# A Nanobody at the Surface of Guanylate Kinase

A phenylalanine projects from a strand of guanylate kinase, presenting its aromatic ring at a site that also takes in a helix of charged and nonpolar residues. This site was the target for a series of nanobody designs. Every structure and binding outcome here came from prediction, and none from experiment.

Target sequence: MLRRPLAGLAAAALGRAPPDGMSGPRPVVLSGPSGAGKSTLLKRLLQEHSGIFGFSVSHTTRNPRPGEENGKDYYFVTREVMQRDIAAGDFIEHAEFSGNLYGTSKVAVQAVQAMNRICVLDVDLQGVRNIKATDLRPIYISVQPPSLHVLEQRLRQRNTETEESLVKRLAAAQADMESSKEPGLFDVVIINDSLDQAYAELKEALSEEIKKAQRTG

Starting nanobody: QVQLVESGGGSVQAGGSLRLSCAASGSISNIIVMGWYRQAPGKQRELVAAIISDLSTYYADFVKGRFTISRDNAKNTVYLQMNSLKPEDTAVYYCKATESNYRGGDEFYDYWGQGTQVTVSS

Here is the predicted structure of the unmutated complex.
């Protein structure tokens, strides 16, 4: 079908049966500040819906921090290699920040989609904006704390932050929270005050994609 | 790349006032917080005050009530109004601006001014 599917009549005739990758589950961009509960919500979602999600691990040219692993936290590559791959068109989106490159690989996303799984992109705010300029068309979800005050309380309770580090994290979180209110940036903004309620909202936002992923695998 | 230009330092008698200014220029759209630090001879550099927005300010315990941090968003300038100055406030005061990582969320890069001397005589 040149533009749209009718339905598989032409595809069947040409041997292009409609396992239509464009009709499979849409990717999900999940954004929000550290401490908002993204990881907790996502862990619960993966536990309840085993085998229908996949992650696109981002690339970066920065050095790994203690405890980070290549292929899990990021693919850590040299600037030369990443610049070459960017020029070759291997990235859906990329950005430079503080002298380091970051990006989302086309191959990584395609590999998840080929398995009929919902591809989760855990990107920062600039990543969200950059992906909007592409034809990927994910569902954009922001997870936010109820307020900066609540986030501050959560972070202080961990008792692992210097005052300087806390100020930086709260500043980053405030910038993220302000952007979540930008019209058209996110399809859904989830305020994580109650984990159960936030989880219900997350499931509702993904309900069609979960059905798509379950129908074929 | 961010440049910070500080001004307003100098010498003052105890009980006096000074107003420090820090103008930011360059690629400033990613700056999430600006603040003032100080370093007295033989001491570690320490946070004095920080401002994220007009409603989100932080002060070290030792200066709360005497100093006020503010900003002029149109000029990308942060001020530190320093009242009731004490000899213990004598230090080099540094402006800092922090840029946040747009990916990964927890990486920060700090830009520092050249420092401005504040001397408080008894």
């Amino acid at each position: 079908m040149l533009r749209r599917p009718l339905a598989g009549l032409a595809a069947a005739a040409l041997g292009r049966a409609p396992p239509d990758g464009m009709s499979g589950p849409r990717p999900v961009v999940l954004s929000g500040p550290s401490g908002a509960g993204k990881s907790t919500l996502l862990k619960r979602l993966l536990q309840e819906h085993s085998g229908i999600f996949g992650f696109s691990v981002s690339h970066t040219t920065r050095n790994p921090r203690p405890g980070e692993e290549n292929g899990k936290d990021y693919y850590f590559v040299t600037r030369e290699v990443m610049q070459r791959d960017i020029a070759a068109g291997d990235f859906i989106e990329h950005a430079e920040f503080s002298g380091n490159l970051y990006g989302t690989s086309k191959v990584a996303v395609q590999a998840v989609q080929a398995m009929n799984r919902i591809c989760v992109l855990d990107v920062d705010l600039q990543g969200v904006r950059n992906i909007k300029a592409t034809d990927l068309r994910p569902i954009y979800i922001s997870v936010q704390p109820p307020s900066l005050h609540v986030l501050e309380q959560r972070l202080r309770q961990r008792n692992t932050e210097t005052e300087e580090s806390l100020v930086k994290r709260l500043a980053a979180a405030q910038a993220d929270m302000e952007s979540s209110k930008e019209p058209g940036l996110f399809d859904v903004v989830i305020i994580n005050d109650s984990l159960d309620q936030a989880y219900a909202e997350l499931k509702e936002a993904l309900s069609e994609e979960i059905k798509k992923a379950q129908r074929t695998g | 790349q961010v440049q910070l230009v500080e001004s307003g330092g100098g010498s003052v008698q105890a009980g006096g006032s000074l107003r420090l200014s820090c103008a930011a220029s360059g690629s400033i759209s990613n700056i999430i917080v600006m603040g003032w630090y100080r370093q007295a001879p033989g001491k570690q550099r320490e946070l004095v005050a920080a401002i994220i927005s007009d409603l989100s300010t932080y002060y070290a315990d030792f200066v709360k009530g005497r100093f006020t941090i503010s900003r002029d968003n149109a000029k990308n300038t942060v001020y530190l109004q320093m009242n009731s100055l004490k000899p213990e406030d004598t230090a080099v005061y540094y402006c800092k601006a922090t840029e946040s990582n747009y990916r990964g969320g927890d990486e920060f890069y700090d830009y520092w001014g050249q420092g401005t001397q504040v001397t408080v005589s008894s």

Numbering is sequential along each chain and follows no antibody scheme. The starting nanobody, the first working design, set CDR1 and CDR2 against the helix around target Ala171, while CDR3 reached target Phe97 and Asp124.

## 1. E99L/S100P

With E99L/S100P present, the binder's hold on the target was predicted to loosen. In CDR3, Leu99 rested on target Phe97 as the glutamate had, while Pro100 only grazed that ring. Binder Tyr109 even gained a contact there, so the contacts did not explain the loss.

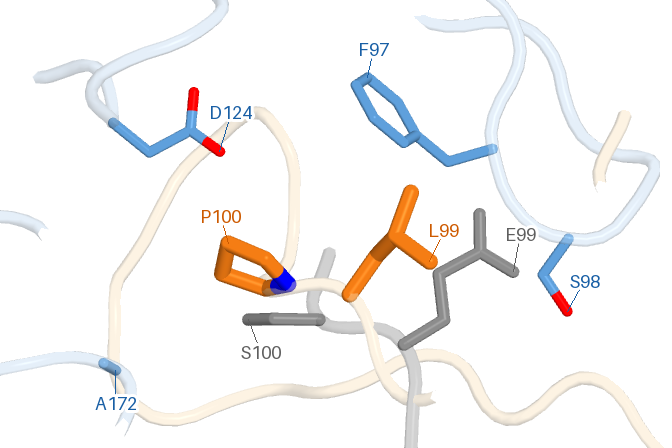
E99L/S100P near target Phe97 and Ala172, with old side chains gray, new ones orange and target residues blue. Dashes in these pictures mark polar contacts in a single prediction; only those that persist from model to model count as bonds in the text.

## 2. N30V/Y102N/E107V

For N30V/Y102N/E107V, the computed verdict was weaker binding. Binder Tyr102 had lain against target Asp124 and Gln126, with a backbone hydrogen bond to the former; asparagine made only glancing contact. Binder Val107 reached target Phe97 but gave up the glutamate's salt bridge to target Arg62 and hydrogen bond to target Tyr102. Position 30 in CDR1 stayed unengaged, making the CDR3 mutations the likelier cause.

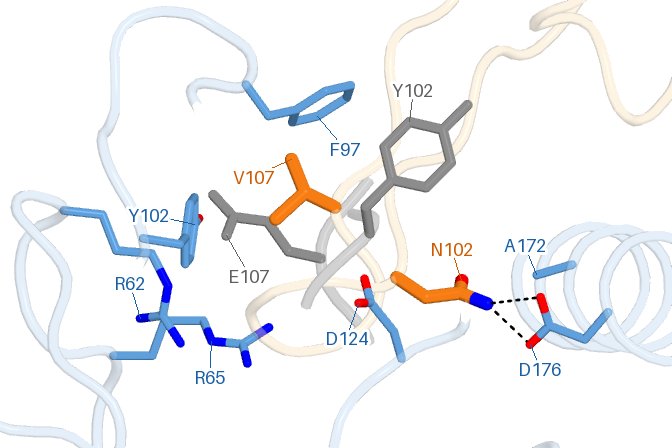
Y102N/E107V with target Arg62, Phe97, Tyr102 and Asp124.

## 3. S56G/E107Y

Compared with the working design, the binder carrying S56G/E107Y showed a large loss of predicted affinity. It could not be placed reliably on the target. Glycine removed a CDR2 side chain at a position hydrogen-bonded to target Gln174, and tyrosine removed the charge paired with target Arg62. Either might have mattered.

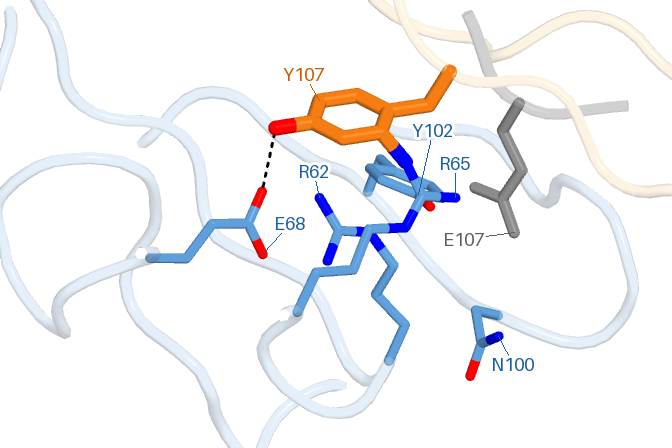
E107Y with target Arg62, Arg65 and Tyr102.

## 4. Y58E/G104F/F108Y

Y58E/G104F/F108Y rendered the nanobody a far weaker binder in the model, with no dependable bound arrangement. Binder Tyr58 had covered target Val167 and Leu170, a nonpolar patch probably ill suited to glutamate. In CDR3, Gly104 had scarcely met the target, and Phe108 had lain along target Lys168 and Arg169. Added bulk at either could also have interfered.

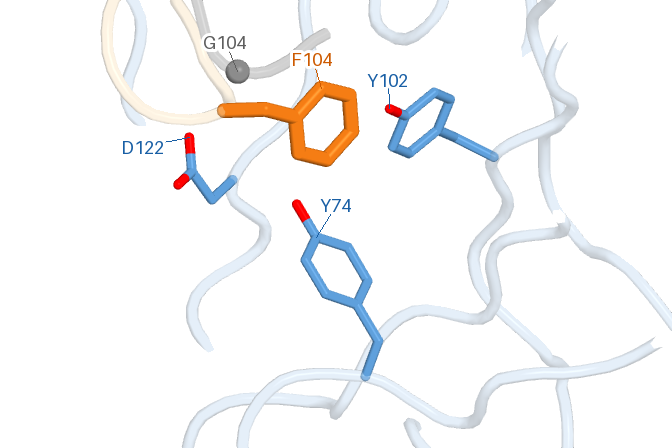
G104F with target Tyr74, Tyr102 and Asp122.

## 5. I32Y/E99L/D110R

Once I32Y/E99L/D110R was introduced, the binder's grip was expected to slacken greatly, and no trustworthy complex emerged. Binder Asp110 had formed a salt bridge with target Lys168, which arginine would tend to repel. Tyrosine might also have crowded the contact of binder Ile32 with target Ala171 and Ala172. E99L, beside target Phe97, again could not be judged separately.

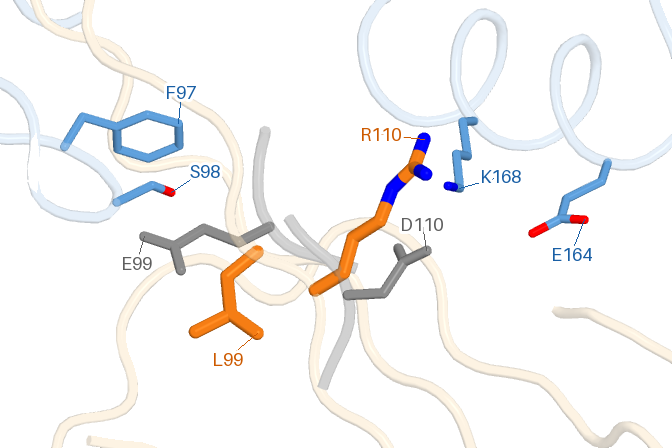
D110R/E99L laid onto the earlier design's pose, with target Phe97, Glu164 and Lys168.

## 6. Y102E/R103K

For Y102E/R103K, the prediction was little difference, and the working design stayed. Binder Glu102 put a negative charge beside target Asp124. Binder Lys103 settled against target Val123 and Asp124, without the arginine's salt bridge to target Glu93. These seemingly unfavorable changes did not account for the even result.

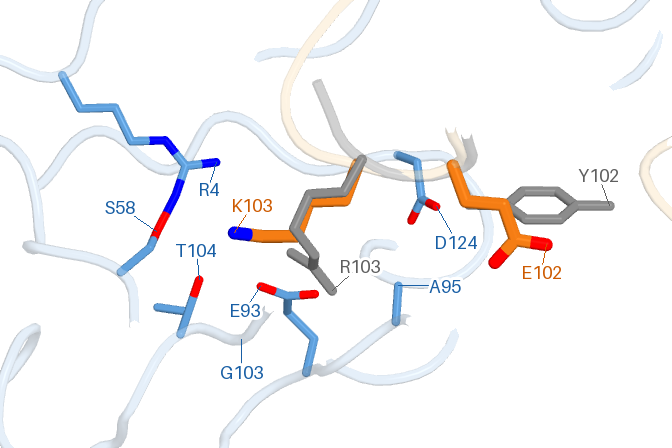
Y102E/R103K with target Glu93, Gly103 and Asp124.

## 7. R103L/Y109P

Relative to the working design, the R103L/Y109P binder suffered a steep fall in computed affinity, and its placement was uncertain. Leucine could not reproduce the salt bridge to target Glu93, and proline removed a ring that had rested on target Ser98. Design 6 had tolerated losing that bridge, so the absence of positive charge or a constrained CDR3 backbone seemed more plausible causes.

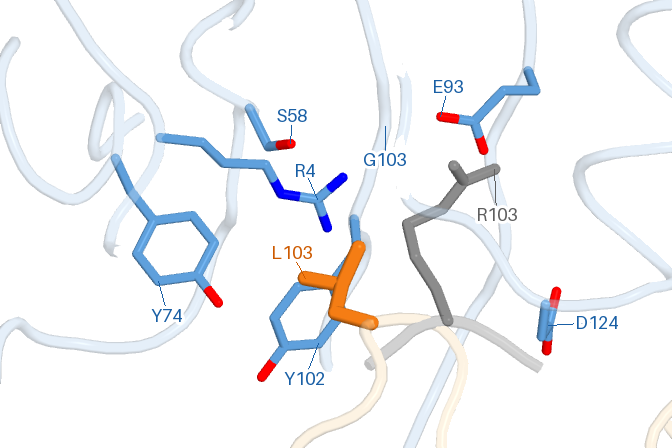
R103L with target Glu93, Tyr102 and Asp124.

## 8. N30R/I52F

N30R/I52F made predicted binding stronger, and this became the working design. In CDR1, Arg30 formed a salt bridge with target Asp124, where asparagine had found no stable partner. In CDR2, Ile52 had touched target Ala171, whereas the broader Phe52 also covered target Val167 and Leu170. Either gain could have outweighed the lost backbone hydrogen bond between binder Tyr102 and target Asp124.

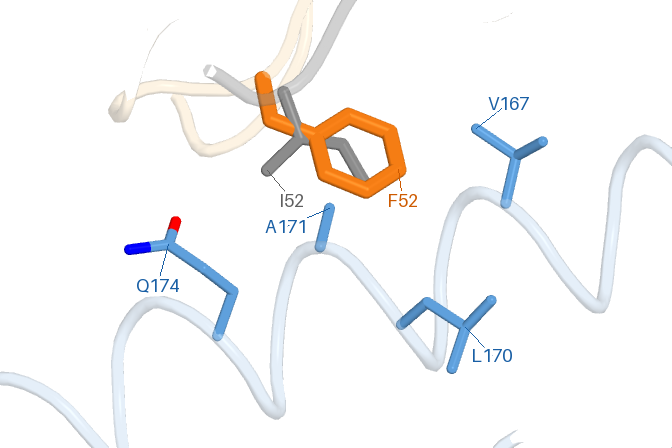
I52F with target Val167, Leu170 and Ala171.

## 9. D54S/T98S/Y102P

With D54S/T98S/Y102P in place, the binder's hold was predicted to tighten, and all three mutations were carried forward. Binder Tyr102 had by now only brushed the target. Proline nestled against target Ala95, Phe97 and Tyr102 and made a main-chain hydrogen bond with the backbone of target Asp124, suggesting that its compact ring fitted better.

Binder Ser54 and Ser98 kept their predecessors' contacts with target Gln174 and Lys168, respectively, while binder Glu107 lost its bridge to target Arg62. No single mutation could be credited.

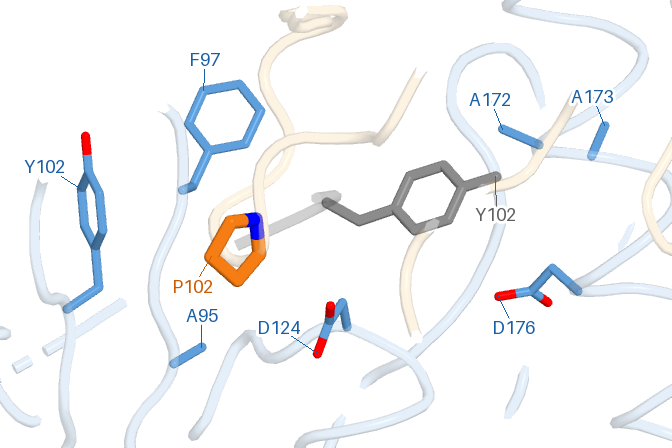
Y102P with target Ala95, Phe97, Tyr102 and Asp124.

## 10. F52R/K96R/S100R

The computed call on F52R/K96R/S100R was poorer binding. Binder Arg52 lost the ring's contacts with target Val167 and Gln174. Binder Arg96 lost the lysine's salt bridge to target Glu164 yet remained near the positive target Lys168. A new bridge from binder Arg100 to target Asp176 apparently did not compensate.

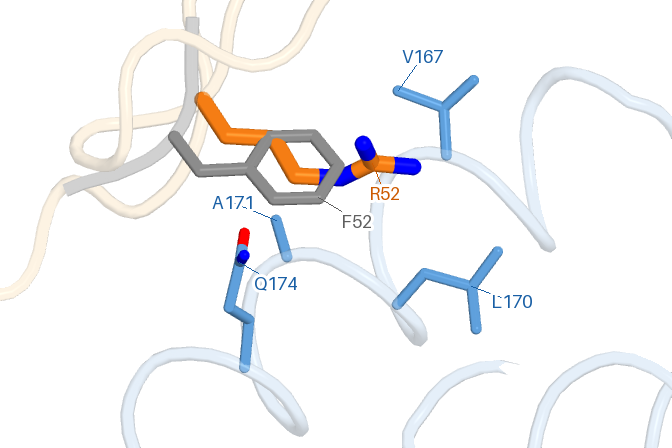
F52R with target Val167, Leu170, Ala171 and Gln174.

## 11. S100P/G104N

Against the working design, the binder bearing S100P/G104N showed a gain in predicted affinity, and it took over. Binder Pro100 skimmed target Phe97 as serine had, and position 104 still made no lasting contact. Elsewhere, binder Arg30, Ser54 and Pro102 gained contacts with target Ala95, Gln174 and Asp124, respectively. A stiffer CDR3 might have helped indirectly, though S100P had also appeared in the weaker design 1, so any benefit from it was uncertain.

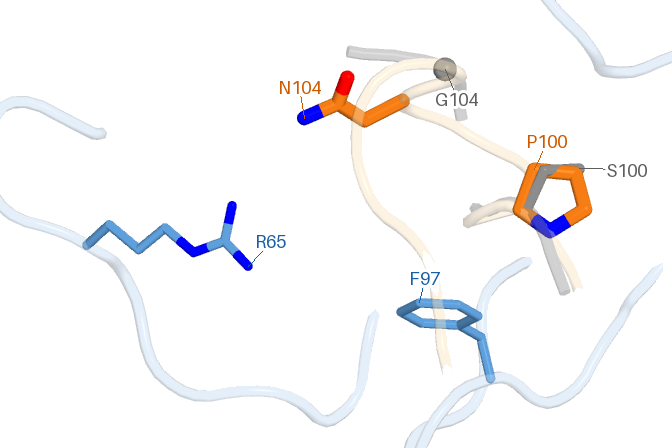
S100P/G104N with target Arg65 and Phe97.

## 12. V33I/Y58H

V33I/Y58H left the binder with lower modelled affinity. In CDR1, Ile33 kept target Ala171 but exchanged target Lys168 for Val167. In CDR2, His58 stayed on target Val167 and hydrogen-bonded to target Glu163, against which tyrosine had packed. The fit along the helix may have suffered, but the contacts gave no clear cause.

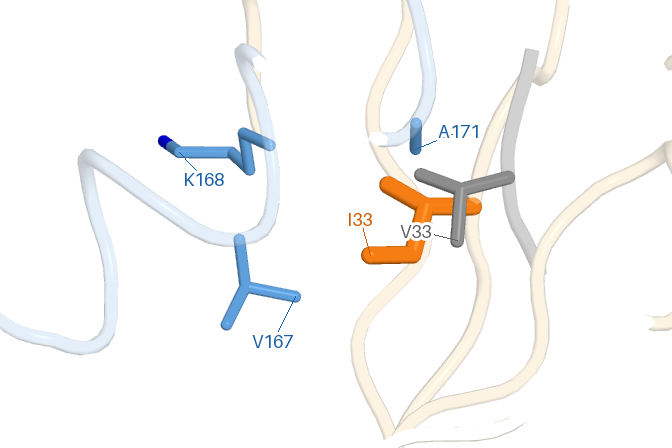
V33I with target Val167, Lys168 and Ala171.

## 13. R30S/S54D/S98T

Given R30S/S54D/S98T, the binder's hold was expected to weaken sharply. Binder Ser30 lost the arginine's salt bridge to target Asp124 and its packing against target Ala95 and Gln126. Binder Asp54 still touched target Gln174, but neither it nor binder Ser56 hydrogen-bonded there. Binder Thr98 stayed against target Lys168. The losses in CDR1 and CDR2 plausibly both contributed.

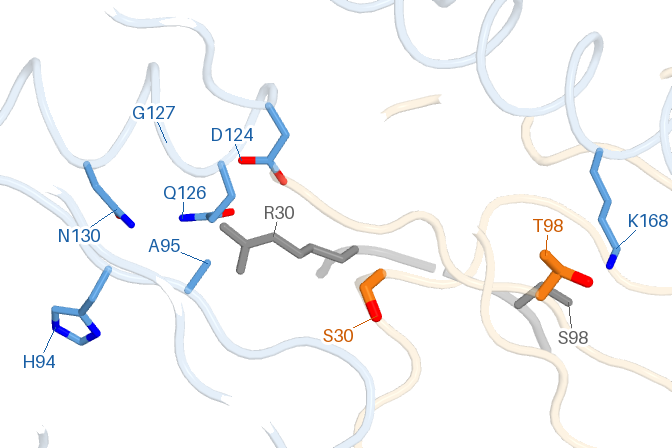
R30S/S98T with target Ala95, Asp124, Gln126 and Lys168.

## 14. F52H/S98T

For F52H/S98T, the prediction was much weaker binding. Binder His52 hydrogen-bonded to the backbone of target Ala171 but left target Val167 and Leu170 for Gln174 and Ala175. As with arginine, a more polar residue seemed to cover this patch poorly. Binder Thr98 kept its contact with target Lys168, but its presence in design 13 as well left it under suspicion.

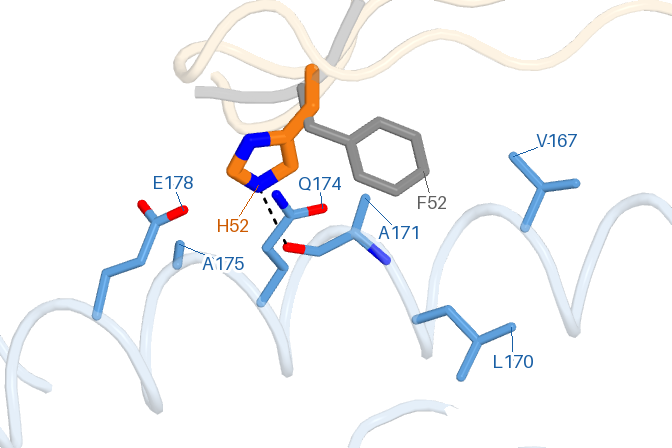
F52H with target Val167, Leu170, Ala171 and Ala175.

## 15. R30N/P100S/P102Y

In comparison to the working design, the binder carrying R30N/P100S/P102Y showed a large drop in predicted affinity. Binder Asn30 forfeited the salt bridge to target Asp124. Binder Tyr102 still touched that aspartate but lost proline's main-chain hydrogen bond and its contacts with target Ala95, Phe97 and Tyr102. Binder Ser100 remained peripheral. These reversions supported the value of the three replaced residues as a group.

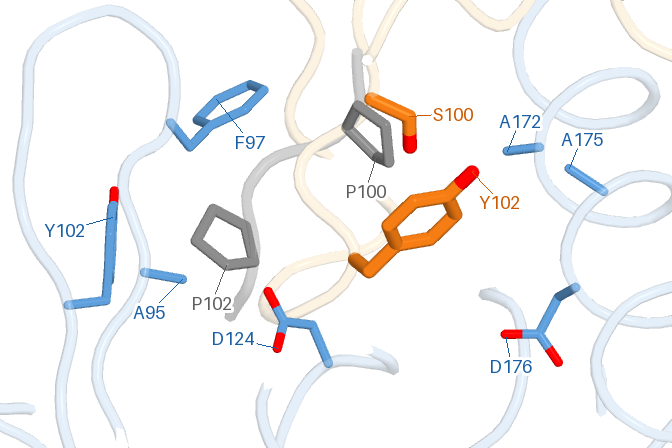
P100S/P102Y with target Ala95, Phe97, Tyr102 and Asp124.

## The final design and the target's preferences

Design 11 was the best overall, combining N30R/I52F/D54S/T98S/S100P/Y102P/G104N. It was predicted to bind far better than the starting nanobody, through a confidently modelled interface.

Final sequence: QVQLVESGGGSVQAGGSLRLSCAASGSISRIIVMGWYRQAPGKQRELVAAIFSSLSTYYADFVKGRFTISRDNAKNTVYLQMNSLKPEDTAVYYCKASEPNPRNGDEFYDYWGQGTQVTVSS

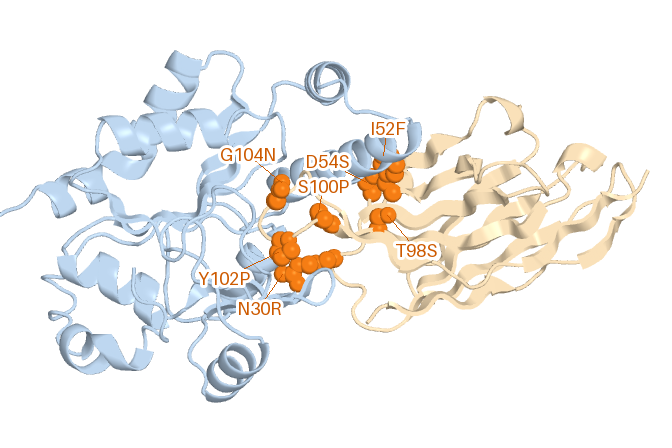
The whole final complex, with the target pale blue, the binder pale orange and side chains that differ from the start as orange spheres.

Along the helix, the predictions favored a nonpolar aromatic ring at binder position 52, covering target Val167, Leu170 and Ala171. Small hydrogen-bonding side chains at binder positions 54 and 56 suited target Gln174, while binder Lys96 and Asp110 complemented target Glu164 and Lys168.

Near the strands, they favored a long positive side chain at binder position 30 to reach target Asp124, and a compact proline at binder position 102 beside target Phe97. Binder Arg103 and Glu107 supplied salt bridges to target Glu93 and Arg65.

The predictions disfavored designs with polar replacements for binder Phe52, substitutions of binder Tyr58, uncharged residues at binder positions 103 or 107, or a reversed charge at 110. Because every mutation was tested alongside others, each of these preferences remained an inference.